The target is the DUF371 domain-containing protein from Ignisphaera.

Target sequence: MVIISKEYLEARGHPMIRALHTTTFEITKDSDIGPRGDCIIGVKLDRGVGELDEKFKNILRKDFSIVLIALYTEDNIGDIVIATGSSKLLLSDNRRIVVRKSSFIGPETLAIRANKAARDINREFIKRIQDTSIKIYIELYAIDLEDSINPRLNMLLKLM

Starting minibinder: MRRRSRRPDWLRRELREIFAERMERVEEIVKDDEELREEAKKLEEILEEIVEKIEEILEEEER

Computed backbone of the complex, before any changes:
């Protein structure tokens, strides 16, 4: 039995978005992008990871959870990122959301073992959001697979 | 904050493509193990359930 919880967020583009970071991407409440901002793909985020709904966060804190991150613009250019949750997630930072290809976890980390970091995101989308007037829609799906698991299926989920 | 704008059709297609690609990787890994191939079929059913439930969510938001 699959249980899904959804969150909806908004952010804005910025002319200084580079999206060249190879292992992470980040969306932040900040309105500017500093010199270490190669991972940033959105500014003026409305809620950081710690401000997400508790039901949603509870699913993310399960080792057998999948996270889908849909990003798109008003003119329907976008991308999807798939990642995993973890019982070790902190989900406590109130200013930003970070997604990682690695398994490293900080207070800002939404999900780990992602298939895409900033550099991997659709370059048409990245080019489109290099403009402060562009709204970015963010849809997050936390998918709880804990009740669907046996040991062999768990092993196969980890291979995905 | 509720969103009312029309969602792009590519989202569902891209999700299915991601899952299909992931299943190809799993099937390659388990191809010589009959028991794991049967479990891989169960995994594929779970992924289809995920797609179906997401489609239900999207349909409800578009009404």
């Amino acid at each position: 039995m699959v249980i899904i919880s959804k969150e909806y967020l908004e952010a804005r583009g910025h002319p200084m978005i580079r999206a060249l970071h190879t292992t992470t991407f980040e969306i932040t409440k900040d309105s500017d992008i500093g010199p270490r901002g190669d991972c940033i793909i959105g500014v003026k985020l409305d809620r950081g990871v710690g401000e997400l709904d508790e039901k949603f966060k509870n699913i993310l804190r399960k080792d057998f959870s999948i996270v889908l991150i849909a990003l798109y613009t008003e003119d329907n250019i976008g991308d999807i990122v798939i990642a995993t949750g973890s019982s070790k997630l902190l989900l406590s930072d109130n200013r930003r959301i970070v997604v990682r290809k690695s398994s490293f976890i900080g207070p800002e980390t939404l999900a780990i073992r992602a298939n895409k970091a900033a550099r991997d995101i659709n370059r048409e989308f990245i080019k489109r959001i290099q403009d402060t007037s562009i709204k970015i829609y963010i849809e997050l799906y936390a998918i709880d697979l804990e009740d669907s698991i046996n040991p062999r299926l768990n092993m196969l989920l980890k291979l995905m | 904050m509720r969103r009312r704008s029309r969602r792009p059709d590519w989202l569902r297609r891209e999700l299915r493509e991601i899952f299909a690609e992931r299943m190809e990787r799993v099937e390659e890994i388990v191809k010589d193990d009959e028991e794991l191939r049967e479990e891989a079929k169960k995994l594929e059913e779970i992924l289809e359930e995920i797609v179906e439930k997401i489609e239900e969510i999207l349909e409800e938001e578009e009404r």

All structures and binding effects described here are computed estimates, and none has been tested experimentally.

## Positions 40, 43 and 57

What does A40K + L43F + I57H do to the starting binder, our first template? On its second helix, Ala40 grazes the target's Leu156, Leu43 rests on Leu156, Leu157 and Met160, and Ile57 meets Ile4.

Result: The candidate is predicted to impair binding severely. Lys40 adds little, Phe43 also reaches the target's Leu153, and His57 leaves Ile4 for Tyr141 and a hydrogen bond to Lys6. The rings may fit less well than the branched side chains they replace.

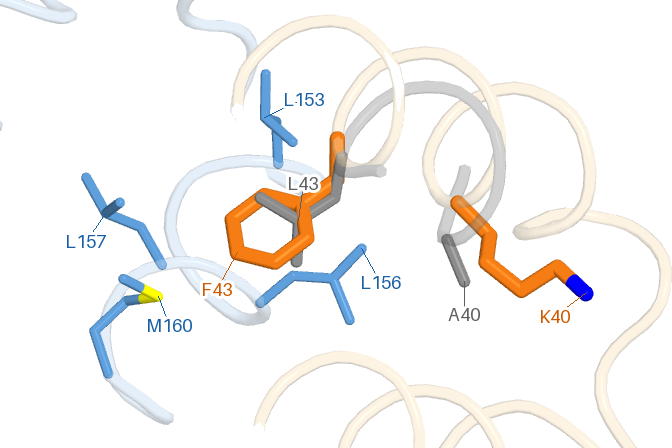
L43F and A40K beside the target's Leu153, Leu156, Leu157 and Met160, with old side chains gray, new ones orange and target residues blue. Here and below, any dashes link polar atoms that lie close in one sampled model; some don't hold up in repeat predictions, and the text doesn't count them.

## Positions 22, 39 and 43

How does R22I + E39D + L43W fare? Arg22, on the first helix, hydrogen-bonds to the target's Met160 backbone. Glu39 contacts Asn150 and Arg152, and Leu43 sits against the target's C-terminal helix.

Result: The modelled interaction gets weaker. Asp39 gains a salt bridge to the target's Arg152, but Ile22 cannot make arginine's hydrogen bond, and Trp43 abandons Leu156 and Met160 for Leu145. This spot may be too tight for an aromatic ring.

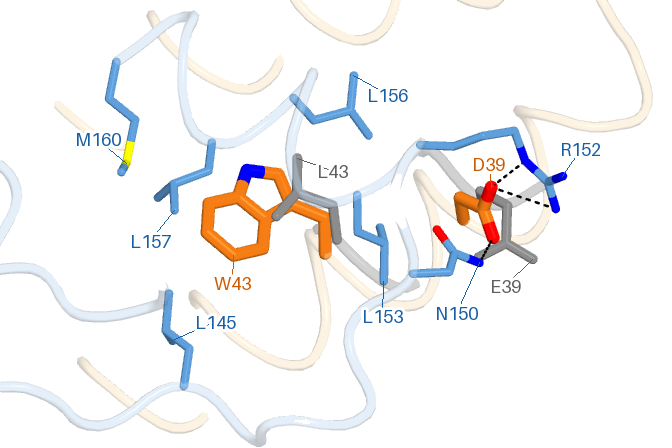
L43W and E39D near the target's Leu145, Arg152, Leu156 and Met160.

## Positions 7, 53 and 54

What about R7Y + K53V + I54F? Arg7, in the binder's opening loop, forms a salt bridge with the target's Glu139. Lys53 lies against the target's Val2 and Ile4, and Ile54 against Tyr141.

Result: These swaps are expected to hurt badly. No reliable bound arrangement emerges, so there are no contacts to explain the loss. Crowding by Phe54 is one possibility.

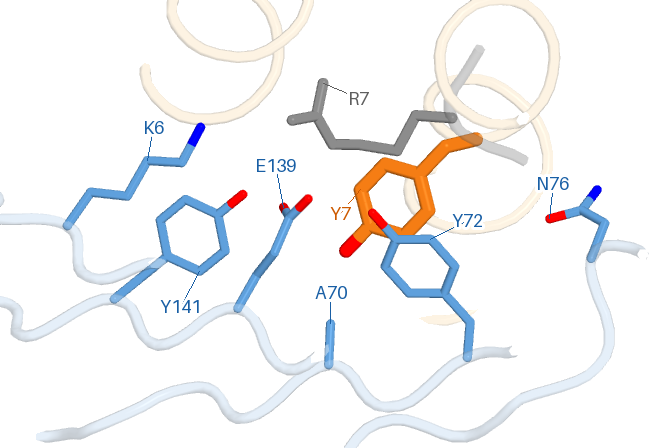
The R7Y site with the target's Lys6, Tyr72 and Glu139.

## Positions 19, 49 and 57

Does F19M + E49F + I57Y suit the target's strands? Phe19 touches the target's Ile82, Glu49 hydrogen-bonds to its Val2 backbone, and Ile57 covers Ile4.

Result: Predicted binding is much weaker. Met19 shifts to the target's Leu68, and Phe49 loses the hydrogen bond. Tyr57, like histidine earlier, trades Ile4 for Lys6 and Tyr141, suggesting that rings sit poorly here.

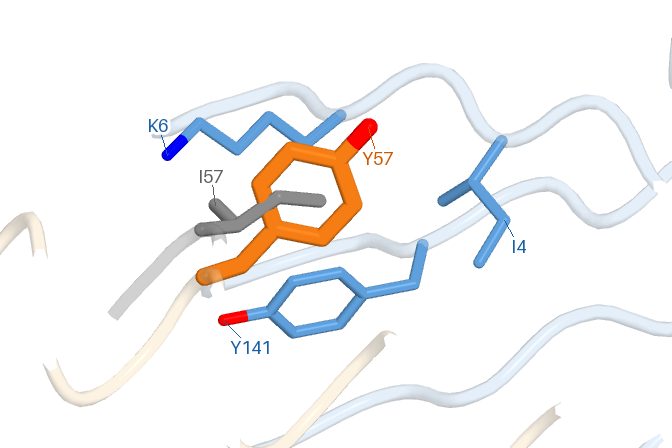
I57Y with the target's Ile4, Lys6 and Tyr141.

## Positions 7, 22 and 39

What happens with R7G + R22Q + E39Y? The old residues make polar links to the target's Glu139, Met160 backbone and Asn150, respectively.

Result: The combination is predicted to be harmless, and the template stays. All those links vanish, while Gln22 still touches the target's Met160 and Tyr39 lies against Arg152 and Leu153. Such bonds may be worth little where water can replace them, or new packing may compensate.

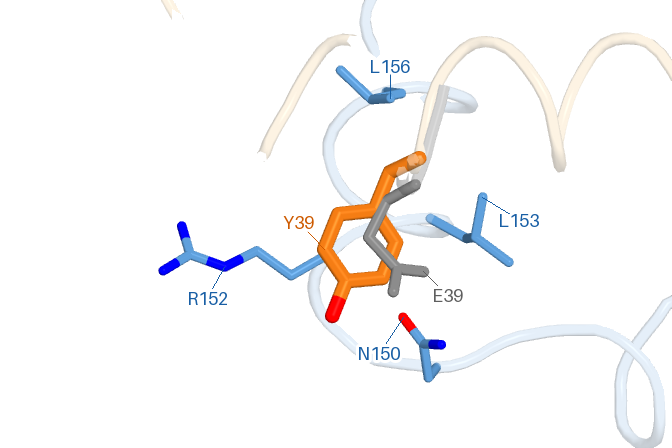
E39Y with the target's Asn150, Arg152 and Leu153.

## Positions 2, 11 and 18

How does the binder respond to R2V + L11Y + I18V? Arg2 has no lasting contact, while Leu11 and Ile18, on the first helix, both lean on the target's Ile80.

Result: The modelled interaction gets much stronger, and this candidate becomes the template. Tyr11 nestles against the target's Ala70 and Tyr72 and hydrogen-bonds to Glu139 and Tyr141. Val18 touches both Ile80 and Ile82, while Val2 stays free. A ring with a polar tip plausibly suits this partly greasy, partly polar patch, though the credit belongs to the swaps together.

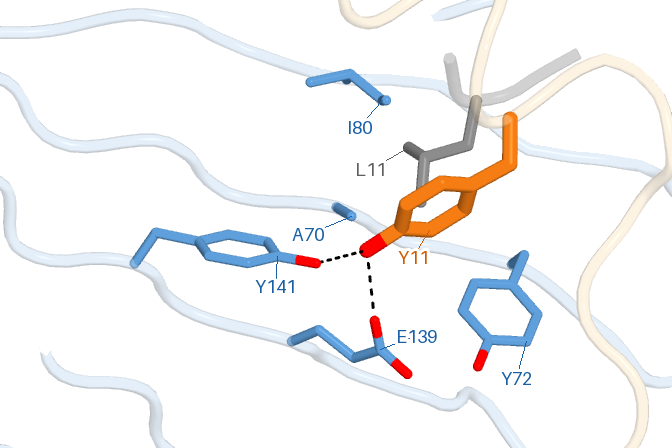
L11Y among the target's Ala70, Tyr72, Ile80, Glu139 and Tyr141.

## Positions 22, 29 and 54

What comes of R22A + I29L + I54Y? In the new template, Arg22 hydrogen-bonds to the target's backbone at Ile82, Arg113 and Met160. Ile29 meets the target's Leu159, and Ile54 its Tyr141.

Result: The candidate is predicted to be very harmful, and its placement on the target is too uncertain to read. A ring at 54 again accompanies a large loss, although removing Arg22 could also matter.

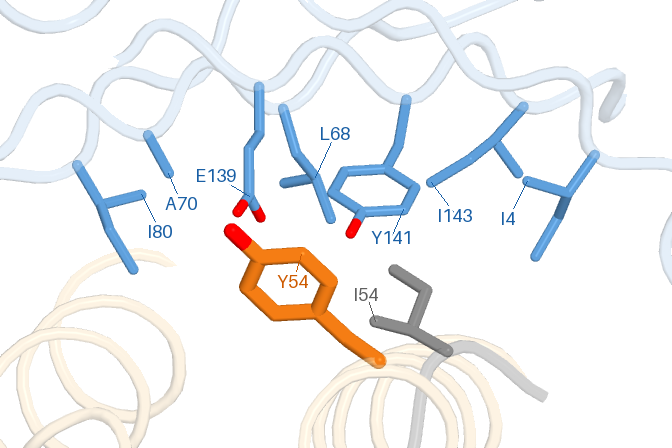
The I54Y site with the target's Ile4, Leu68 and Tyr141.

## Positions 3, 25 and 50

Does R3L + R25M + I50F change anything? Arg3 has no steady partner here, Arg25 hydrogen-bonds to the target's Leu159 backbone, and Ile50 touches Val2 and Ile143.

Result: Predicted binding holds level, so the template is kept. Leu3 stays free, Met25 settles on the target's Met160, and Phe50 spreads across Ile4, Leu68, Tyr141, Ala142 and Ile143. There seems to be room for a ring here, but the wider contact brings no net gain.

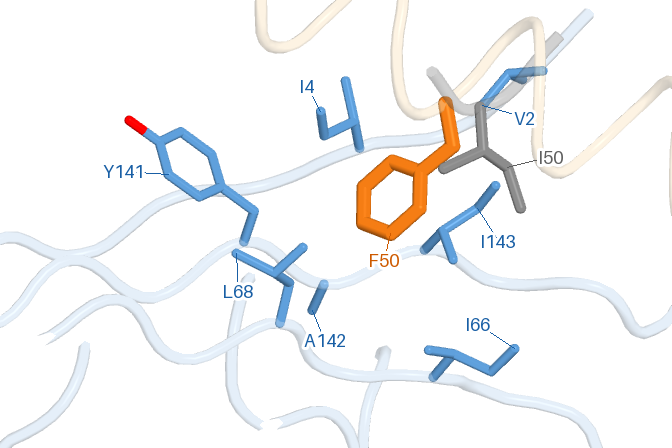
I50F with the target's Ile4, Leu68, Tyr141 and Ile143.

## Positions 8, 11 and 18

What is the effect of P8I + Y11I + V18L? Pro8 rests on the target's Tyr72 and Asn76, Tyr11 bonds to Glu139 and Tyr141, and Val18 spans Ile80 and Ile82.

Result: The swaps are predicted to be harmless, leaving the template in place. Ile8 loses contact, Ile11 only skims the target, and Leu18 keeps just Ile82. The contacts do not explain this tolerance, which suggests Tyr11 is not indispensable.

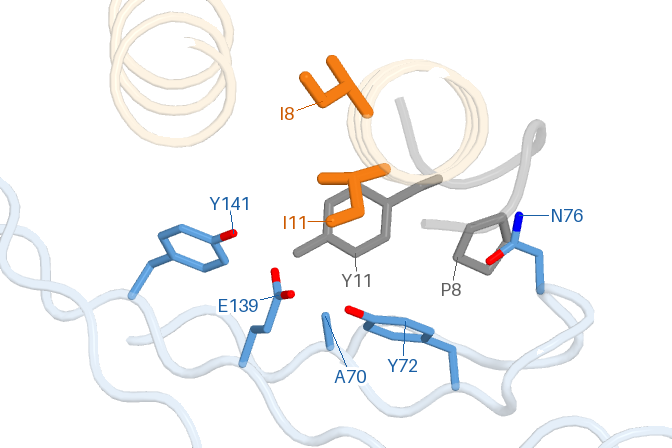
Y11I and P8I near the target's Tyr72, Asn76, Glu139 and Tyr141.

## Positions 3, 50 and 61

Where does R3F + I50G + E61D lead? Arg3 is free, and Ile50 touches the target's Val2 and Ile143. Glu61, near the binder's end, pairs with the target's Lys6 and hydrogen-bonds to Tyr8.

Result: Little changes in predicted binding, and the template stands. Phe3 finds the target's Tyr137, Gly50 nearly loses contact, and Asp61 preserves both polar links. Having accepted phenylalanine and glycine, position 50 looks permissive.

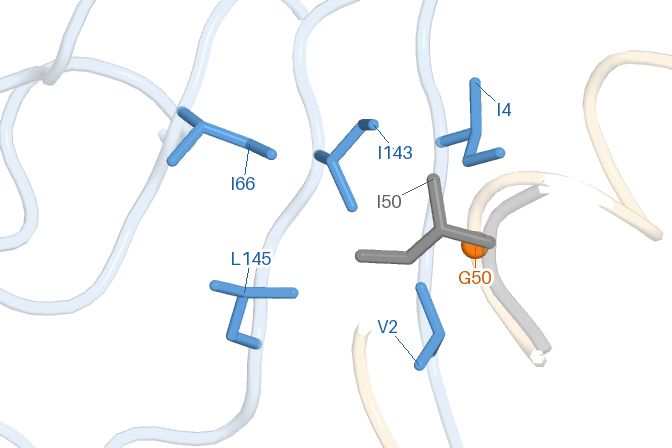
I50G with the target's Val2, Ile4 and Ile143.

## Positions 5, 8 and 58

How about S5L + P8I + L58S? Ser5 has no regular partner, Pro8 meets the target's Tyr72 and Asn76, and Leu58 brushes Lys6, Glu139 and Tyr141.

Result: A large drop in binding is predicted. Leu5 and Ile8 make no steady contact, Ser58 just grazes the target's Tyr141, and the binder's Tyr11 loses its bond to that residue. P8I was tolerated earlier, so suspicion falls on the other swaps. Leu58 may brace the interface despite touching it so lightly.

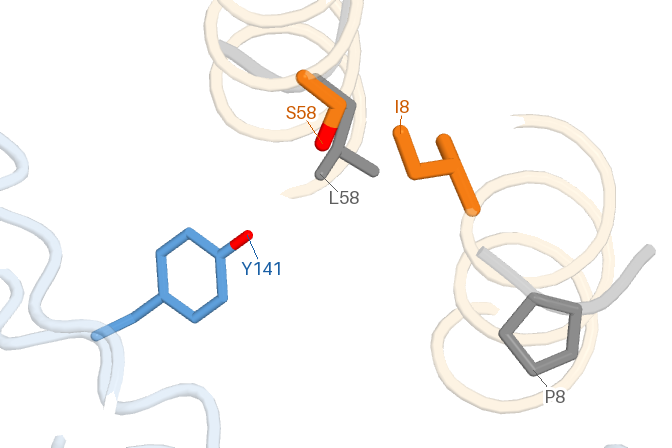
P8I and L58S, with the old binder laid onto the new pose and the target's Tyr141 drawn.

## Positions 1, 29 and 53

What does M1P + I29A + K53Q bring? Met1 is unengaged, Ile29 touches the target's Leu159, and Lys53 lies along Val2 and Ile4.

Result: This candidate is predicted to improve binding and takes over as the template. Pro1 brushes the target's Tyr8, Ala29 still reaches Leu159, and Gln53 keeps Ile4. The binder's Glu14 also gains a salt bridge to the target's Lys116. A subtle reseating may be responsible, but no single swap stands out.

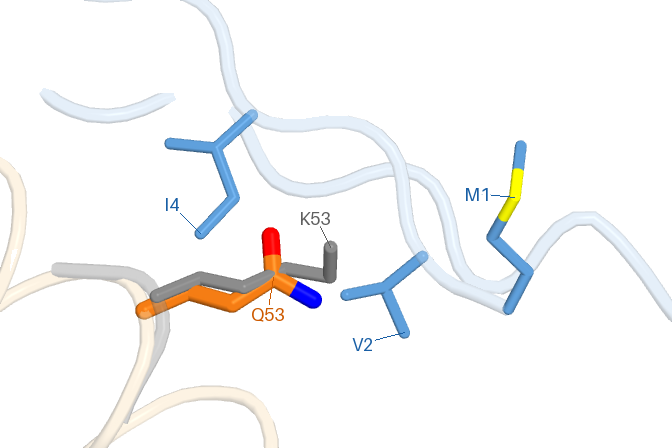
K53Q with the target's Met1, Val2 and Ile4.

## Positions 7, 15 and 35

Does R7K + L15I + E35K shift the balance? Arg7 bonds to the target's Tyr72 and Glu139, Leu15 skims Leu68 and Ile80, and Glu35 pairs with Arg152.

Result: The predicted effect is neutral, and the template is unchanged. Lys7 retains the salt bridge, and Ile15 rests on the target's Ile80. Lys35 now faces a like charge in Arg152, so the original pairing probably contributes little.

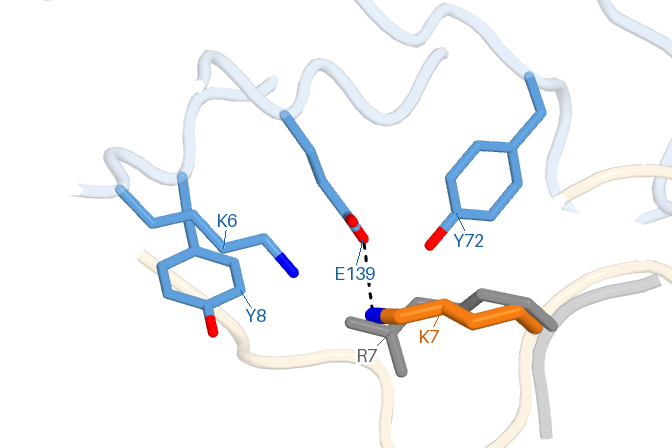
R7K with the target's Lys6, Tyr72 and Glu139.

## Positions 14, 54 and 61

What follows from E14D + I54F + E61V? Glu14 pairs with the target's Lys116, Ile54 touches Tyr141, and Glu61 engages Lys6 and Tyr8.

Result: The modelled interaction weakens sharply. The shorter Asp14 loses its salt bridge yet stays near the target's negative Asp79, and Val61 gives up its polar links. Phe54 still touches Tyr141, but the binder's Tyr11 no longer bonds to it. Lost charge pairs and crowding could both contribute.

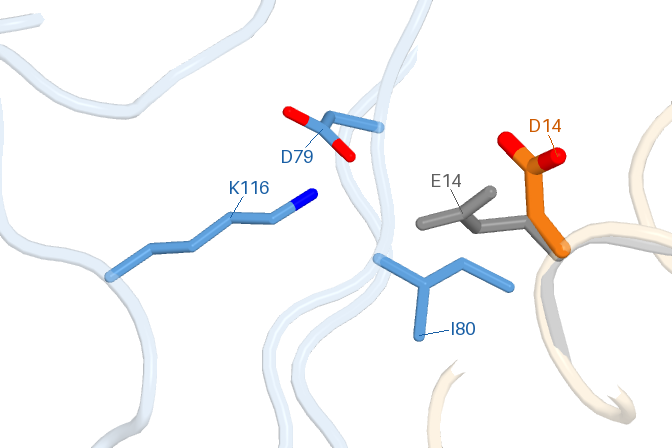
E14D with the target's Asp79, Ile80 and Lys116.

## Positions 1, 3 and 11

How does P1I + R3I + Y11L perform? Pro1 grazes the target's Tyr8, Arg3 now hydrogen-bonds to Tyr72 and touches Tyr137, and Tyr11 bonds to Glu139 and Tyr141.

Result: The set is expected to hurt considerably. Ile1 is free, Ile3 has only faint contact, and Leu11 retains just the target's Ile80. Since isoleucine was tolerated at 11, the cost may come from loosening the loop and first helix together.

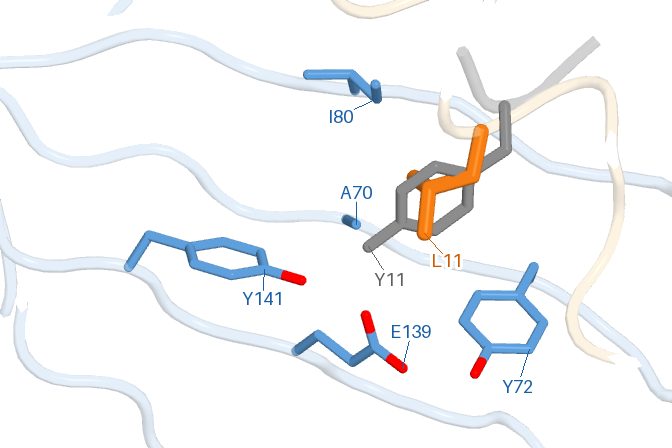
Y11L with the target's Tyr72, Ile80, Glu139 and Tyr141.

## Positions 10, 18 and 26

And W10F + V18A + V26I? Trp10 covers the target's Tyr72 and Gly78 through Ile80, hydrogen-bonding to the Asn76 backbone. Val18 meets Ile82, and Val26 touches Leu156, Leu159 and Met160.

Result: These swaps are predicted to impair binding. Phe10 covers similar ground but lacks tryptophan's hydrogen-bonding NH. Ala18 offers the target's Ile82 less surface, and Ile26 loses Leu159. Small losses may add up.

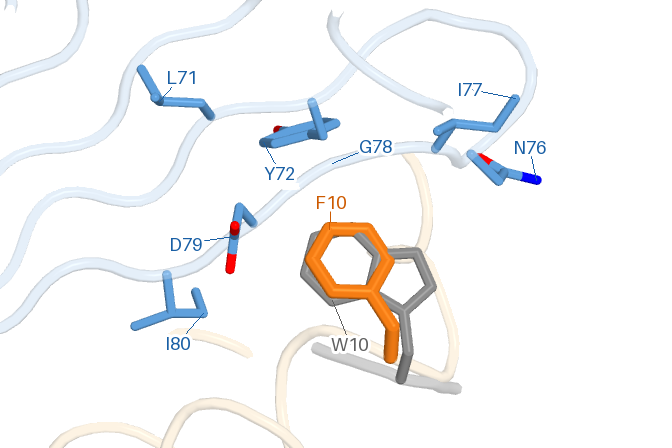
W10F with the target's Tyr72, Asn76, Gly78 and Ile80.

## Positions 7, 11 and 53

What does R7G + Y11F + Q53E do? Arg7 and Tyr11 both bond to the target's Glu139, Tyr11 also bonds to Tyr141, and Gln53 touches Ile4.

Result: The candidate is predicted to be strongly harmful. Gly7 loses contact, Phe11 packs against the target without hydrogen bonds, and Glu53 stays on Ile4. Earlier candidates tolerated losing Arg7 or Tyr11 separately, so losing both partners of Glu139 may be the problem, though the new charge at 53 could contribute.

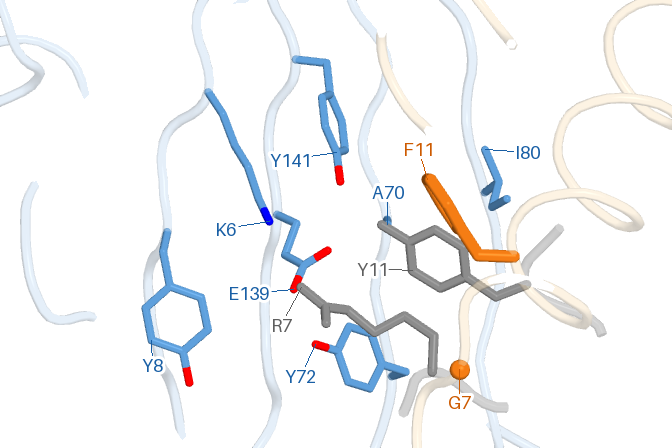
Y11F and R7G near the target's Tyr72, Glu139 and Tyr141.

## What the target wants

The best design carries M1P + R2V + L11Y + I18V + I29A + K53Q. It is predicted to bind far better than the start, with a confidently modelled interface.

Final sequence: PVRRSRRPDWYRRELREVFAERMERVEEAVKDDEELREEAKKLEEILEEIVEQIEEILEEEER

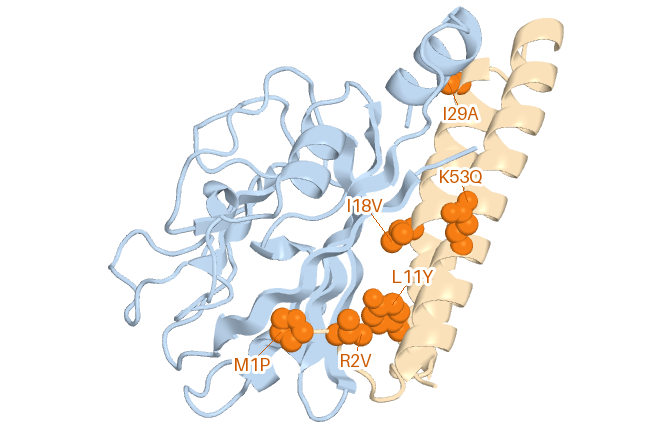
The final complex, with the target pale blue, the binder pale orange and side chains that differ from the start as orange spheres.

The predictions favor nonpolar packing supported by well-placed polar groups, though every swap was judged alongside others. On the target's strands, they favor the binder's Trp10 bonding to the Asn76 backbone, Tyr11 reaching Glu139 and Tyr141, and hydrophobic Val18 and Phe19 over Ile82. Against the target's C-terminal helix, they favor the compact Val26, Ala29 and Leu43.

Around this packing, the preferred binder has glutamate at 14 for the target's Lys116, an acid at 61 for Lys6, and a polar partner for Glu139. Binder positions 35 and 50 appear forgiving. The predictions argue against rings at 43, 54 and 57, and suggest caution in shrinking Leu58.